Binder design against the flavin reductase RutF

The starting design is a 63-residue minibinder that meets its target with two helices and the loop after them. The target is RutF, an NADH-FMN oxidoreductase of the flavin reductase (DIM6/NTAB) family from Actinomycetes.

Target sequence: MTTTASPRDSTTPADPTRPGGVSGPVLREFMRNWATGVAVVTSHVDGRPVGCTVNAFTSVSLRPPLLLVSLGRASRTLAAVTAEGAFAVNLLDRRQCQLADQFAAPIPNRFAGVPHRIRDGLPLLDGAMAVAVCTVTQVIGVADHALVLGAPYWCQARPGAEPAVFFGGGYRAVSPG

Starting binder: MSLRELFIKEARKQYKEAGGNMTFEEFKELVEKMQEEVEQDNPQGYVEFSEEELEELLEEFRQ

The predicted pose of the binder on its target:
């Protein structure tokens, strides 16, 4: 059975029966071939820390310096980031994969037992490989997500740290060279 | 705990808070709502359950 739809726009879910469009499950399987680092985006609501795991993270430009994260429209973290106008990106260390799972989980307190420090009201996760602190420059609603652009104004990296890597639906270690 | 283990633990908690007496369809709706709250936005990190697995979880939660 084939369902015909208007030319696809960014707010319309793909119709899996439409020629030339893949389904969500097909896209999910495709994306299992794409290795990523693992980040936790953090912000706050009146001093209460919030955060979520993000693999949809990239640099956008160097002039000006811009980062991008994609957050679900219903995300508590997106709401906090939008309201505060600021967020941190915590690039996780290879030993923090349990933390990545905790910040992805649908649980009320993702910060339970999580060592962190505060900079400009923003939680910075202890042990992270690298951290950037950003001002939000733009939030663009796209389908069931929002693209959040941030201008980093402070960055720090731990010498010798190695990344958490996500590939094939699981965490992988990077072999020392 | 893994993401799946954390998911199941929270699902059990919400099942009990709702009174511990859901039909399979109500439980399926709970799980679907919770799946929308999983914030690993890489499609490969999605938490999934077959219908058989959901039936087994519900039976376990009813104990």
């Amino acid at each position: 059975m084939t369902t015909t739809a208007s030319p696809r726009d960014s707010t319309t879910p793909a119709d899996p029966t439409r020629p030339g469009g893949v389904s969500g499950p097909v896209l999910r399987e495709f994306m299992r071939n794409w290795a990523t680092g693992v980040a936790v985006v953090t912000s706050h609501v009146d001093g209460r820390p919030v955060g979520c795991t993000v693999n949809a993270f990239t640099s956008v430009s160097l002039r000006p310096p811009l980062l991008l994260v994609s957050l679900g429209r219903a995300s508590r973290t997106l709401a906090a980031v939008t309201a505060e106008g600021a967020f941190a990106v915590n690039l996780l260390d290879r030993r923090q994969c349990q933390l990545a799972d905790q910040f992805a989980a649908p649980i009320p307190n993702r910060f339970a037992g999580v060592p962190h420090r505060i900079r400009d009201g923003l939680p910075l996760l202890d042990g992270a490989m690298a951290v950037a602190v950003c001002t939000v420059t733009q939030v663009i609603g796209v389908a069931d997500h929002a693209l959040v652009l941030g201008a980093p104004y402070w960055c720090q990296a731990r010498p010798g740290a190695e990344p958490a890597v996500f590939f094939g639906g699981g965490y992988r270690a990077v072999s020392p060279g | 705990m893994s993401l799946r283990e954390l998911f199941i633990k929270e699902a059990r908690k919400q099942y009990k808070e709702a009174g511990g007496n859901m039909t399979f369809e109500e439980f399926k709706e709970l799980v679907e709502k919770m799946q929308e709250e999983v914030e690993q936005d890489n499609p490969q990190g999605y938490v999934e359950f077959s219908e058989e697995e959901l039936e087994e979880l519900l039976e376990e939660f009813r104990q």

The binder's first helix lies along target residues D101 to I107. Its second helix rests on target P106 and reaches S75 and R110, while the following loop meets target R28, M31, R32 and F166. All structures and effects on binding here are computed, not measured. Each round makes one or two swaps in the template, meaning the best binder so far.

Round 1. The swap is S to T at position 2, where serine only grazes target D101. It is predicted to be neutral and is not kept. Threonine makes the same marginal contact.

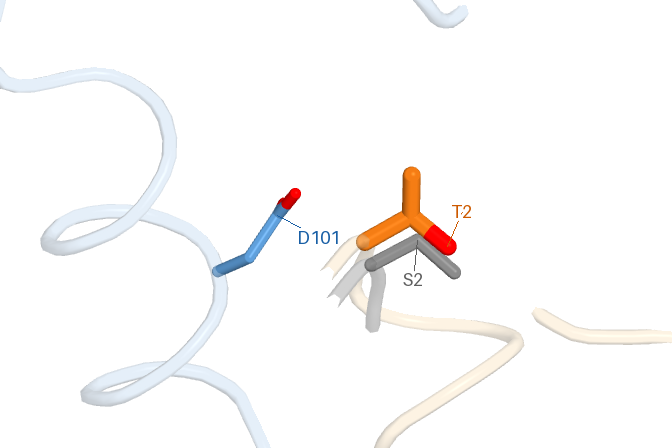
S to T at position 2 beside target D101, with the old side chain gray, the new one orange and target residues blue. The close-ups each come from a single predicted structure, whose polar contacts are dashed; the description keeps to bonds found in a majority of the models.

Round 2. L to M at position 3 replaces a first-helix leucine that lies against target D101, A104 and A105, its backbone hydrogen-bonded to D101. Predicted binding is weaker. Methionine keeps both alanines but loses D101, and binder Q44 loses target M31 and W34. Branched leucine probably seats the helix better.

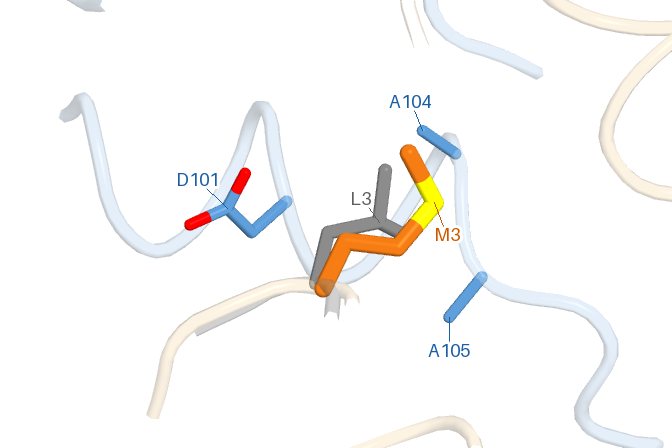
L to M at position 3, with target D101, A104 and A105.

Round 3. F to M at position 7 removes a first-helix ring resting on target P106. The variant is inferior by the score. Methionine still reaches P106, but a flat aromatic face may suit proline better than a flexible chain does.

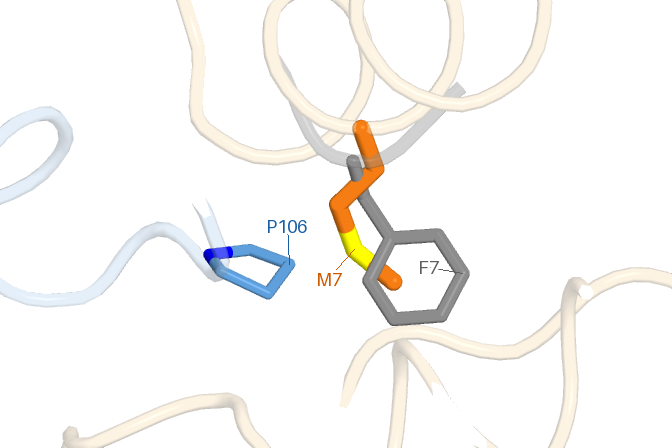
F to M at position 7, with target P106.

Round 4. F to Y at position 7, facing target P106, comes with E to T at position 39. This second-helix glutamate touches target C52, hydrogen-bonds to S75 and A104, and forms a salt bridge with R110. Predicted binding is much weaker. No reliable bound arrangement emerges, and the swaps cannot be judged separately.

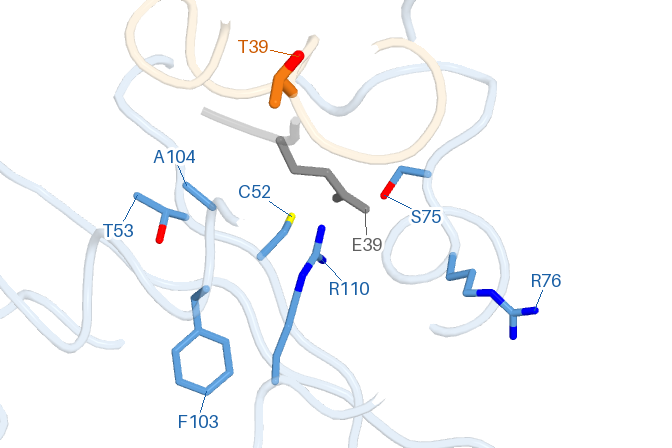
E to T at position 39, with target C52, S75, A104 and R110.

Round 5. E to D at position 10 and V to A at position 38 shorten helical side chains touching target I107 and P106, respectively. The pair is predicted to be strongly deleterious. The binder cannot be placed with confidence, so lost packing around this target loop is only a possible cause.

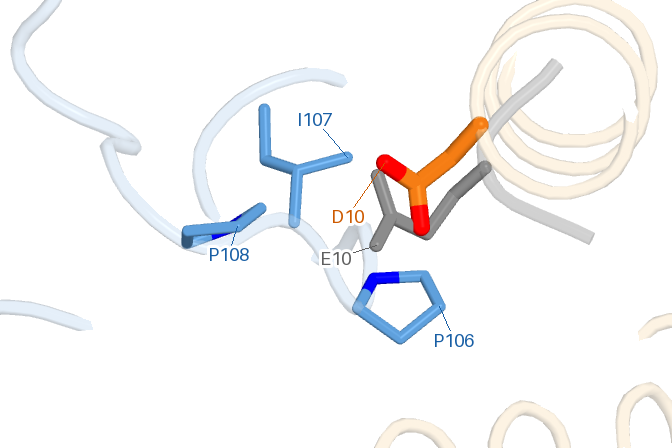
E to D at position 10, with target P106, I107 and P108.

Round 6. M to N at position 1, which skims target Q98 and D101, accompanies L to Q at position 3, which covers D101, A104 and A105. The result is inferior by the score. Glutamine hydrogen-bonds to the target's A104 backbone but gives up A105, and as the binder shifts, its E39 loses target C52, A104 and R110. A polar side chain may fit the alanine patch poorly, though neither swap is isolated.

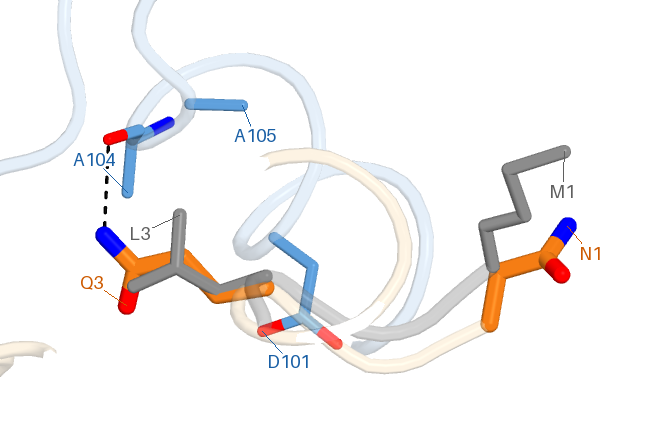
L to Q at position 3 and M to N at position 1, with target D101, A104 and A105.

Round 7. The loop receives Q to L at position 44 and Y to N at position 46. Glutamine contacts target M31, R32, W34 and F166, while tyrosine leans on R28. Predicted binding is stronger, and both swaps enter the template. Leucine lies against target R28, M31 and F166; asparagine has no stable partner. The binder moves, its E39 trading target C52, A104 and R110 for a salt bridge with R28. Binder E37 pairs with target R76, and binder Q40 bonds backbone to backbone with target G72. The gain may come from this reseating as a whole.

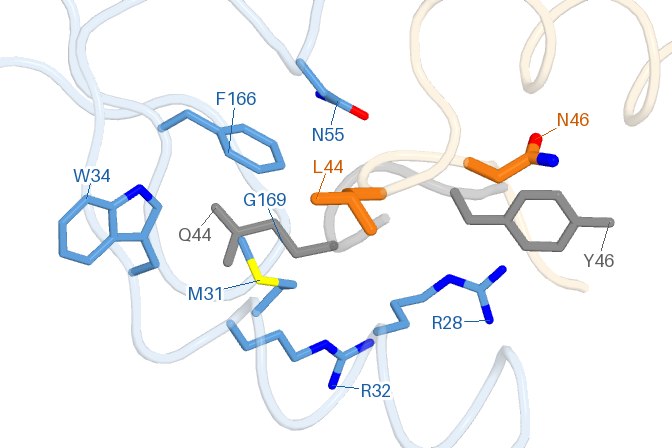
Q to L at position 44 and Y to N at position 46, with target R28, M31, R32 and F166.

Round 8. L to Y at position 6 alters a first-helix contact with target Q102 and A105, and L to M at position 44 alters one with R28, M31 and F166. The variant is far inferior by the score. Tyrosine adds target D101, I107 and a hydrogen bond to Q102, but methionine loses F166, and binder L3 and D41 each lose a hydrogen bond. Either swap could be unsettling the fit.

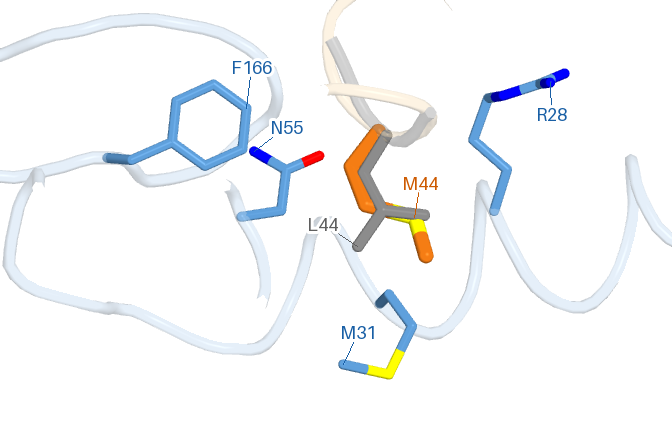
L to M at position 44, with target R28, M31 and F166.

Round 9. E to D at position 10, against target I107, now comes alone. Predicted binding is much weaker. Aspartate still touches I107, so the contacts offer no explanation; shorter reach or a lower tendency to form helix may matter. This swap could also account for round 5.

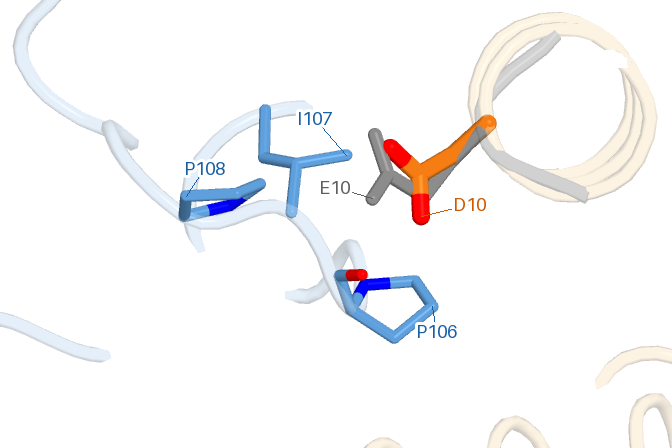
E to D at position 10, with target P106, I107 and P108.

Round 10. L to N at position 3, on target D101, A104 and A105, joins L to Y at position 44, on R28, M31 and F166. Together they are predicted to be strongly deleterious. Tyrosine retains leucine's partners, while asparagine exchanges packing against target A105 for a hydrogen bond to its backbone. Polarity at 3 or bulk at 44 might be responsible.

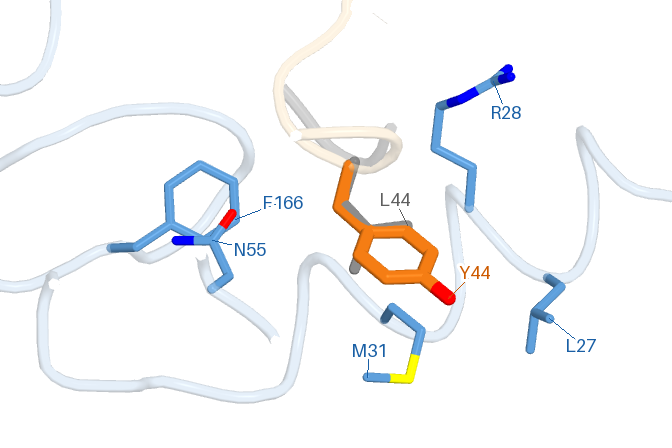
L to Y at position 44, with target R28, M31 and F166.

Round 11. L to W at position 6 enlarges a residue touching target Q102 and A105, and V to Y at position 38 enlarges one touching P106. The design is far inferior by the score. Its placement is uncertain, perhaps because one or both rings crowd the interface.

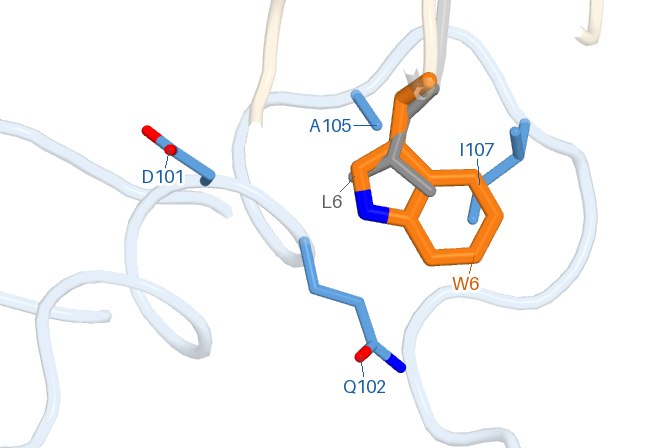
L to W at position 6, with target D101, Q102, A105 and I107.

Round 12. P to H at position 43 changes a loop residue whose backbone hydrogen-bonds to target R28. Predicted binding is about the same, so the template stands. Histidine touches target M31 and hydrogen-bonds to N55, but the binder shifts, regaining target C52 while losing the round 7 links to R76, R28 and G72. Gains and losses plausibly cancel.

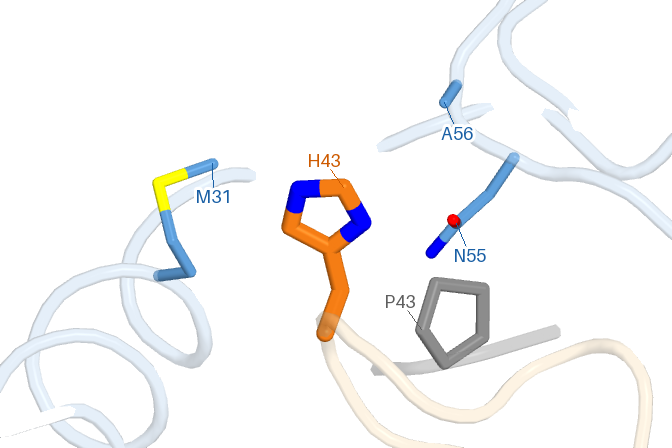
P to H at position 43, with target M31 and N55 and the old binder overlaid on the new pose.

Round 13. S to T at position 2 returns with G to M at position 45; the old residues merely brush target D101 and F166, respectively. The pair is superior by the score and joins the template. Methionine nestles against target A104 and F166. Binder N46 gains a hydrogen bond to target R32, although binder E48 loses its salt bridge to R28. Since threonine alone is neutral in round 1, methionine probably supplies the gain by filling nonpolar space.

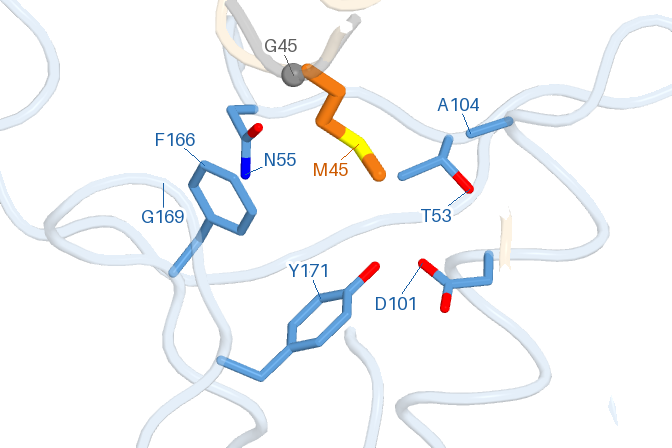
G to M at position 45, with target T53, A104 and F166.

Round 14. N to H at position 46 replaces a residue that touches target R28 and hydrogen-bonds to R32. The swap is predicted to be neutral and is dropped. Histidine keeps only R28, suggesting that the hydrogen bond contributes little.

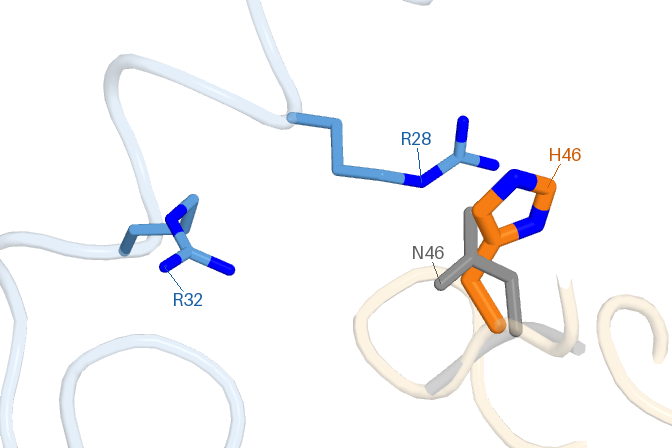
N to H at position 46, with target R28 and R32.

Round 15. E to R at position 10 reverses a charge lying against target I107 and P108. Predicted binding is much weaker. Arginine retains only P108, binder M34 leaves target P106, and binder E37 loses its salt bridges to target R76 and R110. Despite a new bridge from binder D41 to R110, the long, positive side chain seems to disturb how both helices sit.

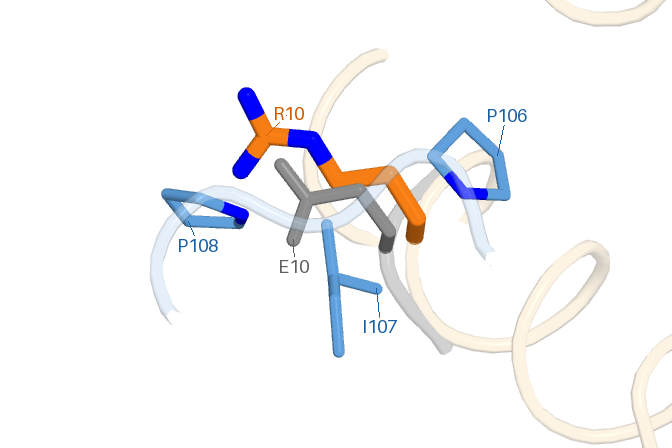
E to R at position 10, with target P106, I107 and P108.

Round 16. L to E at position 44 puts a charge where leucine touches target M31 and bonds through its backbone to R32. The variant is about level by the score, and leucine stays. Glutamate still meets M31, and nearby target arginines may make its charge tolerable.

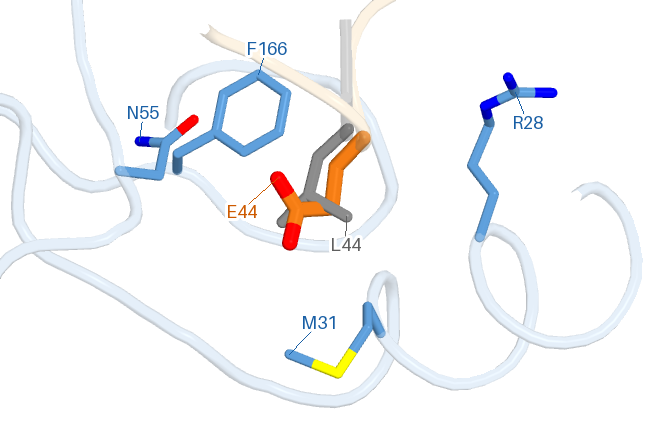
L to E at position 44, with target R28, M31, N55 and F166.

Round 17. P to F at position 43 replaces the proline whose backbone bonds to target R28. The swap is predicted to be beneficial and is kept. Phenylalanine preserves that bond and lies against target R28 and M31, while binder L44 gains target N55. The ring probably helps by covering methionine and the nonpolar stem of arginine.

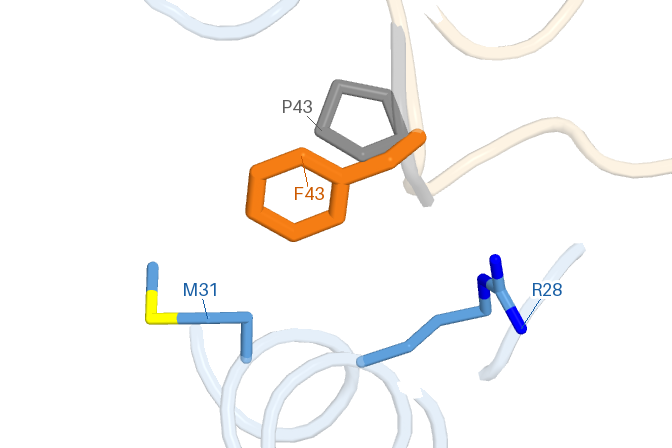
P to F at position 43, with target R28 and M31.

The best design comes from round 17 and carries T2, F43, L44, M45 and N46. Its predicted binding is much stronger than that of the starting design, and its interface is modelled with confidence.

Final binder: MTLRELFIKEARKQYKEAGGNMTFEEFKELVEKMQEEVEQDNFLMNVEFSEEELEELLEEFRQ

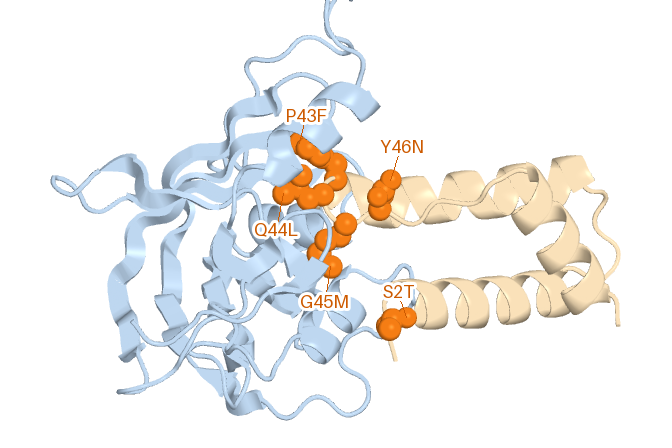
The final complex, with the target pale blue, the binder pale orange and side chains that differ from the start as orange spheres.

On the helices, the predictions favor the original side chains around target D101 to I107: leucine at 3, phenylalanine at 7 and especially glutamate at 10, where both shortening and charge reversal are costly. Binder L6, V38 and E39 are also best retained, although they change only in paired swaps. In the final model, binder E37 and E39 supply acids for target arginines, while binder Q40 and D41 hydrogen-bond around target G72 and S75.

In the loop, the predictions favor nonpolar coverage: phenylalanine at 43 against target R28 and M31, and methionine at 45 against target T53, A104 and F166. Position 44 accepts leucine or glutamate, and 46 accepts asparagine or histidine. Methionine at 3 or 7 is best avoided, as are, on the less certain evidence of pairs, polar residues at 3 and large aromatics at 6 or 38.